# Mutations in a minibinder against a Burkholderiaceae WGR domain-containing protein

A phenylalanine, the second of two adjacent in a loop, marked the binding site on the target, a WGR domain-containing protein from Burkholderiaceae. Every structure and effect on binding below came from computation, not experiment.

Target sequence, possibly a single domain: MIAVPPIDLKQGHVARWESTTRFYELRLFRDFFGSPVALRSWGQKDGTRIRTLQTILEADHECAPLFRLVIKRMRGRPYTLCKIC

Starting binder sequence: SYEATQAERQRERKSLKRQIIAKAKDPAKALRKVKRISKRANNLIRKVEESPNYSEDKILKIGAETLDTLKALLASGGEMEVPEVHDSDLNN

Predicted structure:
Amino acid sequence: MIAVPPIDLKQGHVARWESTTRFYELRLFRDFFGSPVALRSWGQKDGTRIRTLQTILEADHECAPLFRLVIKRMRGRPYTLCKIC
Amino acid sequence: SYEATQAERQRERKSLKRQIIAKAKDPAKALRKVKRISKRANNLIRKVEESPNYSEDKILKIGAETLDTLKALLASGGEMEVPEVHDSDLNN
């Protein structure tokens, strides 16, 4: 079972999953306005066909539920967690 | 310094956001426009950081243009049109 780390947006967070050729990554950080942002990225590890989804959140407390949702979804996929901090 | 400049501009952008929301007839609509402006700026910064021609001056220019856009949105009472930003535009 993978637990969400305590949210610290000054440091930011990254979670990365990989298969043999592909990756899926979640980053949490503060943007230009000081808003919490979730940036989800996925594609080929060689840098081709990269897709992103940027979600600008309203409040810091929204970060942990989104993080938990991503972790839950990735449990059902043939990916290995390579990094979570 | 670059860090000090970016911190001051972040505070200025936050102040402009609050003013835009406070003056808008439809604060929820105005907030969505501010988010579109922010998402566009974040995307442009990411493109610069990923390019071989990265420079802090390019990041500062994006920040300045973003402030100008926010000032225009404020001047329009939140009514200026701001196009939606599509996430899939950031392929490598």

The 92-residue binder met that phenylalanine, target F33, with three helices. Helix 2 also lay against the target's strands, as did the C-terminal loop. Residues belong to the binder unless marked as the target's, and each mutant was compared with the parent sequence, the best design so far.

## D to S at position 87

Serine replaced loop residue D87, which rested on target L53. The mutation was predicted to spare affinity and was not kept. S87 only grazed target R51 and T52, suggesting that the original contact contributed little.

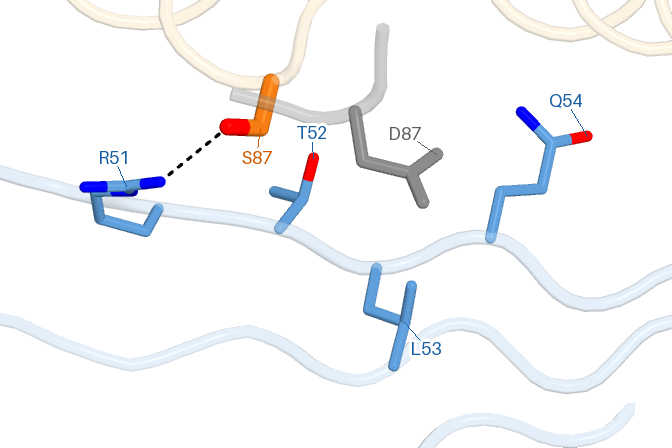
D to S at position 87 near target R51, T52, L53 and Q54, with the old side chain gray, the new orange and target residues blue. The close-ups each come from a single predicted structure, whose polar contacts are dashed; the discussion ignores those that don't recur across predictions.

## K to N at position 35, N to V at 42, G to M at 63

In helix 2, K35 formed a salt bridge with target E58, and N42 hydrogen-bonded to target D31 and Q54. G63 in helix 3 grazed target F32. The computed binding call was a large loss, and the parent sequence stood. No reliable pose emerged, perhaps because two polar anchors disappeared together.

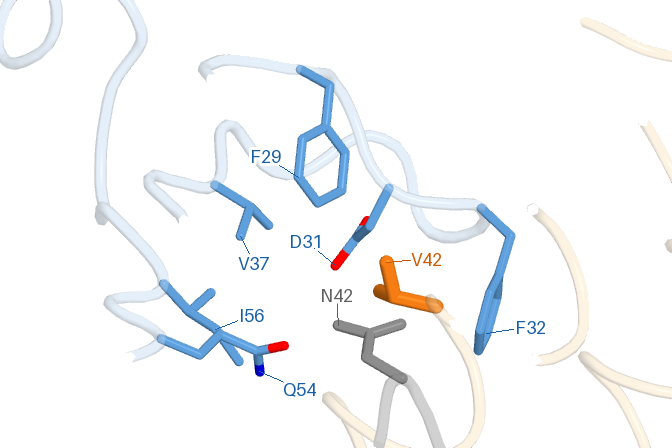
N to V at position 42, with target residues including D31 and Q54.

## K to I at position 39, R to E at 46, N to D at 92

In helix 2, K39 hydrogen-bonded to the backbone of target Q54, and R46 lay against target L39. Terminal N92 brushed target G47 and I50. There was reason to expect weaker binding, and the mutant was dropped. Its placement was uncertain, so no single mutation could be blamed.

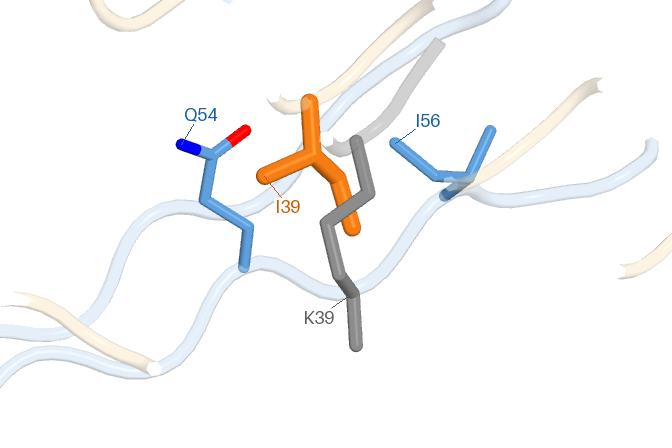
K to I at position 39, beside target Q54 and I56.

## K to R at position 14, D to K at 87

K14 in helix 1 contacted target F33, and D87 contacted target L53. The mutations rendered the binder less potent in the model and were discarded. No dependable pose was available to distinguish the effects of the larger arginine and the charge reversal.

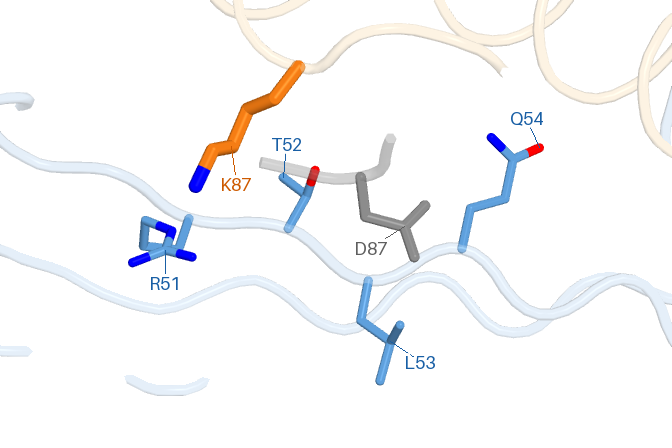
D to K at position 87, overlaid on the earlier pose near target R51 through Q54.

## K to F at position 35

Phenylalanine replaced K35, the partner of target E58. The mutant was annotated as affinity-lowering in the prediction and was set aside. Its pose was unresolved, but an aromatic ring cannot form a salt bridge, a plausible cause of the loss.

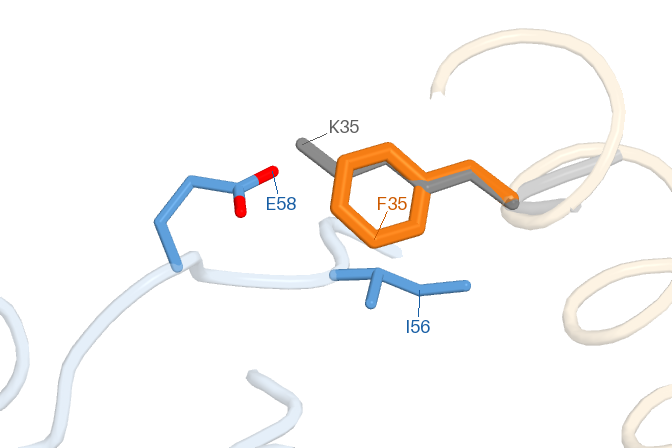
K to F at position 35, overlaid on the earlier pose near target I56 and E58.

## K to Y at position 39, G to M at 63, N to H at 92

K39 engaged target Q54 and I56, while G63 and N92 made only glancing contacts. In this model, the mutations appeared to leave the binder no better or worse at binding, and they were not retained.

The binder shifted, placing Y39 on target L39, M63 on target F32, and H92 in hydrogen bonds with target R16 and E25. These contacts may have offset the lost K35 salt bridge and N42 hydrogen bonds.

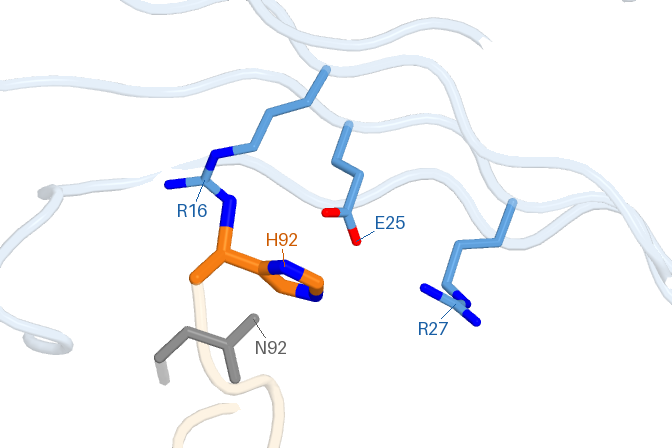
N to H at position 92 near target R16, E25 and R27, with the old binder overlaid on the new pose.

## Y to F at position 2, E to K at 3

Neither helix 1 residue touched the target steadily. The mutations boosted predicted affinity, and the mutant became the parent sequence. F2 and K3 also lacked steady contacts, leaving the gain unexplained.

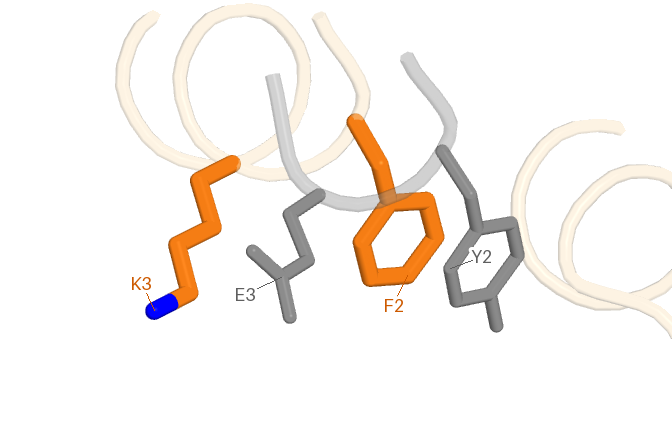
Y to F at position 2 and E to K at 3, with no target residue close enough to draw.

## K to A at position 47

Alanine replaced K47, a helix 2 residue without a stable target contact. The computed binding call was no change, and the parent sequence remained. A47 likewise stayed off the target, although small contact changes appeared elsewhere.

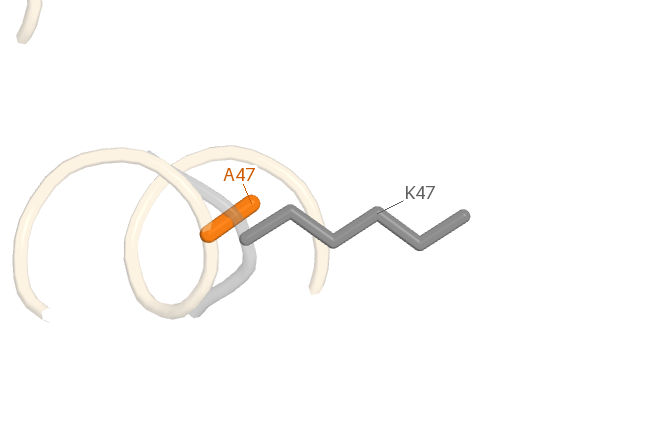
K to A at position 47, with no target residue close enough to draw.

## R to E at position 9, N to F at 42, N to I at 92

R9 in helix 1 grazed target F32, N42 bonded to target D31 and Q54, and N92 brushed target G47 and T48. There was reason to expect much weaker binding, and the mutant was rejected. It could not be placed reliably. F42 was one suspect, being bulky and unable to make asparagine's hydrogen bonds.

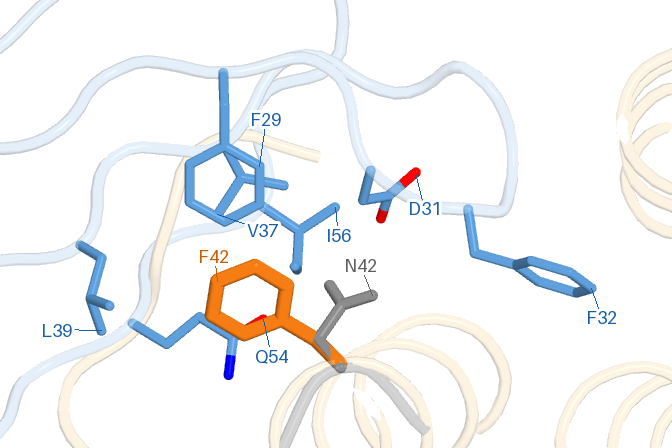
N to F at position 42, overlaid on the earlier pose near target residues including D31 and Q54.

## R to Y at position 9

Tyrosine replaced R9, which scarcely reached target F32. The mutation rendered the binder far more potent in the prediction and was carried forward.

Y9 settled against target F32 and F33, whose rings probably suited an aromatic neighbor better than a flexible, charged one. F2 also reached target F32, while Q6 and K35 gained hydrogen bonds to the target backbone at F32 and I56, respectively. S38 lost contact with target F33.

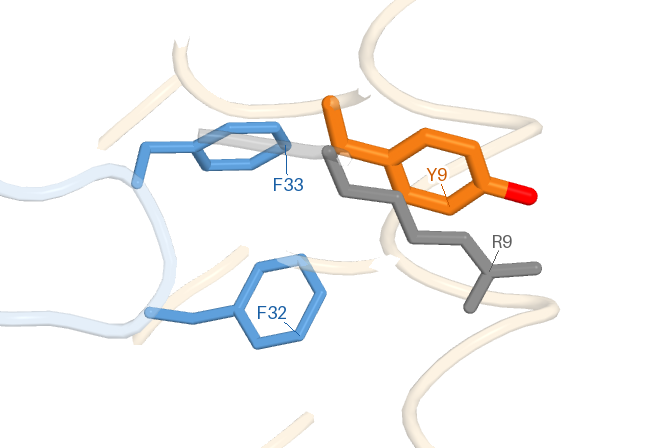
R to Y at position 9, beside target F32 and F33.

## K to H at position 17, L to F at 31

K17 in helix 1 formed a salt bridge with target E58, which L31 in helix 2 also touched. The mutant was computationally annotated as affinity-lowering and was dropped. F31 kept its contact, but H17 had none, and K35 lost its bond to target I56. A looser grip around target E58 was the likely cost.

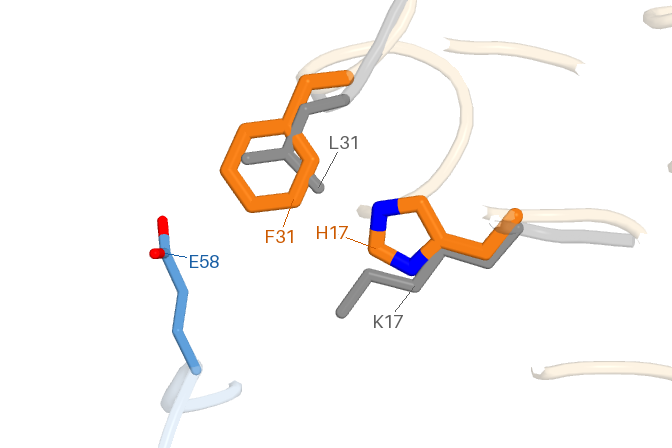
K to H at position 17 and L to F at 31, beside target E58.

## Q to E at position 6

Glutamate replaced Q6, which hydrogen-bonded from helix 1 to the backbone of target F32. In this model, the binder appeared far worse at binding, so Q6 stayed. E6 still touched target F32 but lost the bond, probably because a carboxylate, unlike an amide, cannot donate one.

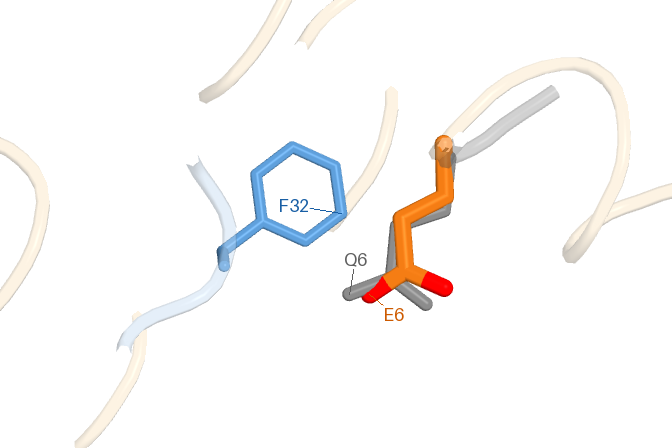
Q to E at position 6, beside target F32.

## A to K at position 41

Lysine replaced A41 in helix 2, which lightly touched target F33. The mutation severely compromised predicted affinity and was discarded. K41 gained packing against target F33 and a salt bridge with target D31, so the contacts did not explain the loss. Confining a long, charged side chain beside the ring may have been costly.

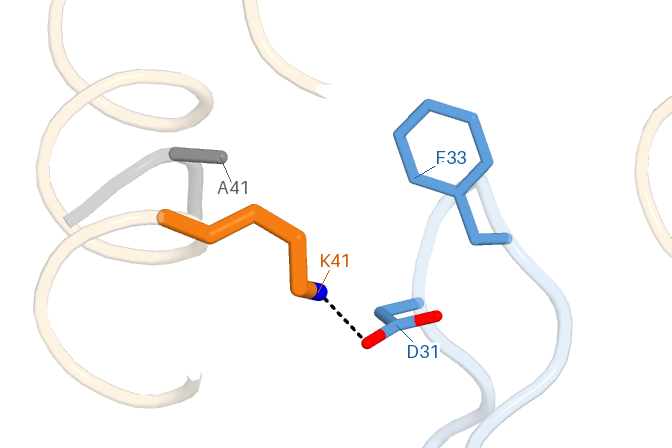
A to K at position 41, beside target D31 and F33.

## R to E at position 13, K to E at 17, G to Q at 63

R13 in helix 1 rested on target F33, K17 paired with target E58, and G63 skimmed target F32 and F33. The computed binding call was a large loss, leaving the parent sequence unchanged. No trustworthy pose resulted, though repulsion between E17 and target E58 may have contributed.

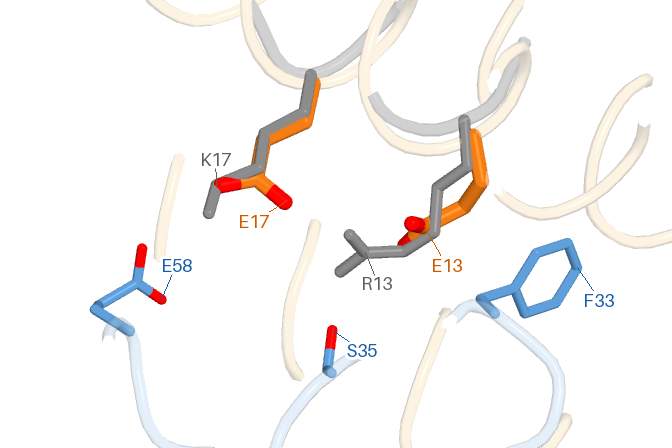
R to E at position 13 and K to E at 17, overlaid on the earlier pose near target F33, S35 and E58.

## R to H at position 13, S to T at 38, N to S at 91

R13 contacted target F33, whereas S38 in helix 2 and N91 in the loop had no steady partner. There was reason to expect stronger binding, and all three mutations entered the parent sequence.

H13 remained on target F33, T38 contacted target F33 and I56, and S91 grazed target G47, R49 and I50. Threonine's extra methyl group may have improved hydrophobic packing, but no mutant isolated its effect.

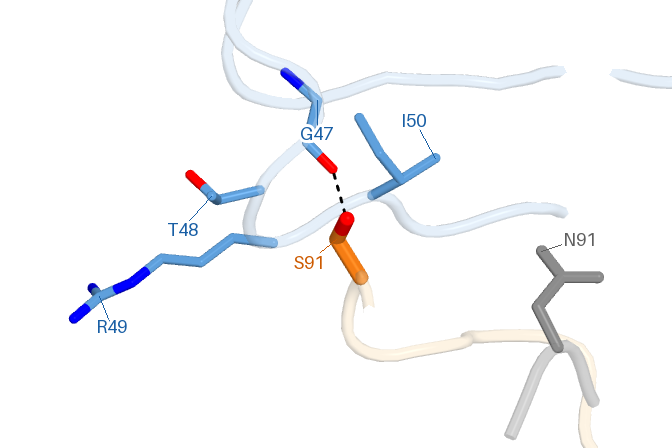
N to S at position 91 near target G47 through I50, with the old binder overlaid on the new pose.

## H to Q at position 13, N to A at 42

H13 lay against target F33, and N42 bonded to target D31 and Q54. The mutations rendered the binder far less potent in the model and were rejected. Q13 kept its contact, but A42 merely brushed target Q54, and K35, T38 and K39 lost contacts with target I56. The missing N42 amide seemed the likelier cause.

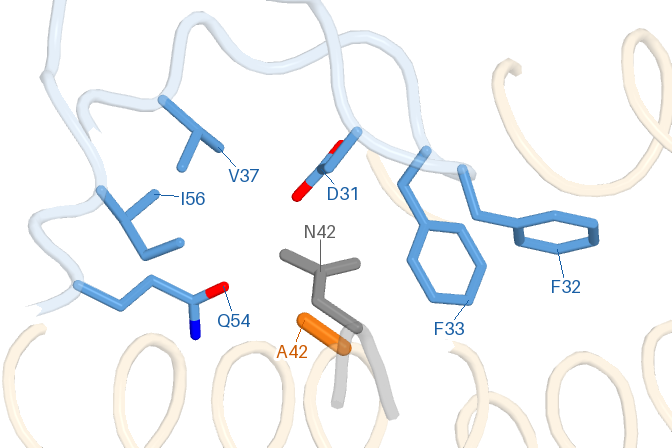
N to A at position 42, with target residues including D31, Q54 and I56.

## L to R at position 31, K to N at 39, S to D at 88

L31 grazed target E58, K39 held target Q54 and I56, and S88 touched target R51 while pairing backbones with target T52. The mutant was annotated as affinity-lowering in the prediction and was not kept.

R31 formed a salt bridge with target E58, and N39 still bonded to target Q54. However, D88 lost the backbone pairing, and K35 and N42 lost bonds to target I56 and Q54, respectively, which perhaps outweighed the new bridge.

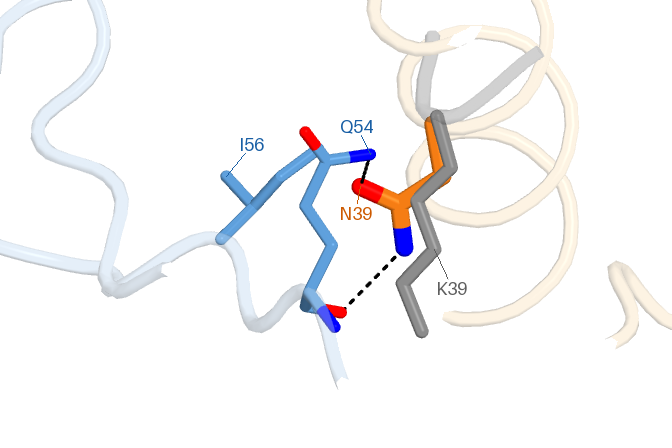
K to N at position 39, beside target Q54 and I56.

## Y to F at position 9, D to Y at 87, S to E at 88

Y9 rested on target F32, while D87 and S88 bonded through their backbones to target T52. In this model, binding appeared no better or worse, and the parent sequence stood. F9 stayed on target F32, suggesting that the hydroxyl was dispensable. Y87 met target L53 and E88 formed a salt bridge with target R51, possibly balancing the lost bonds.

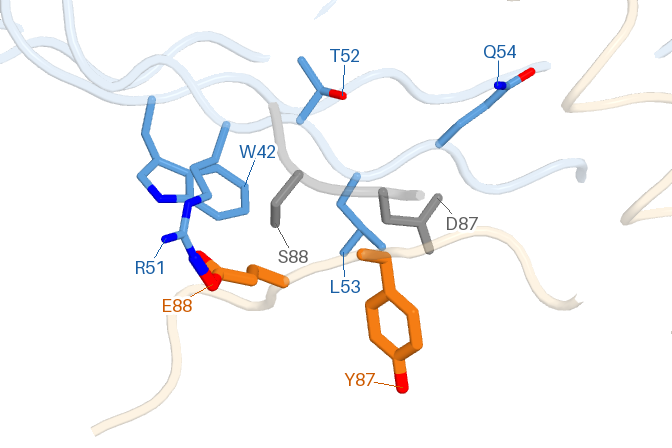
D to Y at position 87 and S to E at 88, near target W42 and R51 through Q54.

## S to E at position 91

Glutamate replaced S91, which skimmed target G47, R49 and I50. The mutation spared predicted affinity and was not adopted. E91 had no lasting contact, implying that this position mattered little.

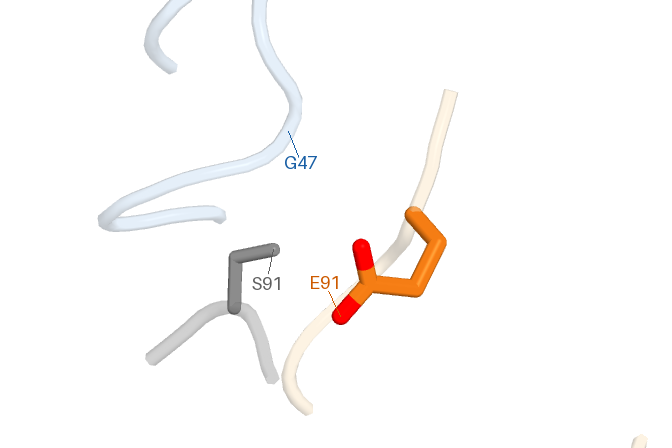
S to E at position 91 near target G47, with the old binder overlaid on the new pose.

## The final design and the target's preferences

The best design carried F2, K3, Y9, H13, T38 and S91, and was predicted to bind far better than the start.

Final sequence: SFKATQAEYQREHKSLKRQIIAKAKDPAKALRKVKRITKRANNLIRKVEESPNYSEDKILKIGAETLDTLKALLASGGEMEVPEVHDSDLSN

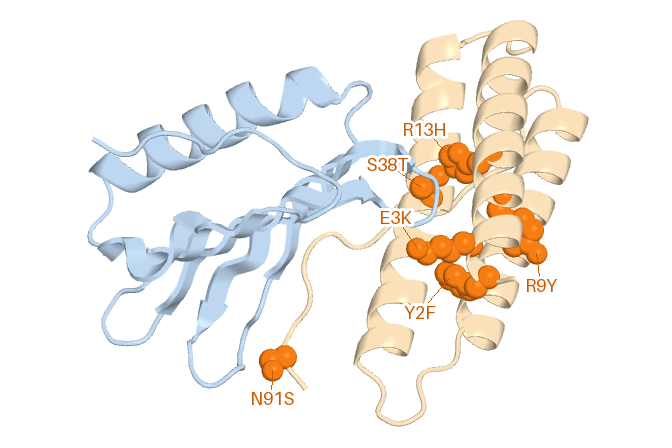
The final complex, with the target pale blue, the binder pale orange and side chains that differ from the start as orange spheres.

The predictions favored enclosing target F32 and F33 with an aromatic ring at position 9, supported by F2, H13, T38, I45 and helix 3, with a small residue at 41. They also favored hydrogen-bonding amides at 6 and 42, lysines at 17 and 35 facing target E58, and continued contact with target Q54 and I56. The C-terminal loop tolerated several substitutions.

They disfavored glutamate at 6, phenylalanine at 35, lysine at 41, and every combination that replaced N42 or made a basic helical residue acidic. An added salt bridge did not by itself ensure better predicted binding.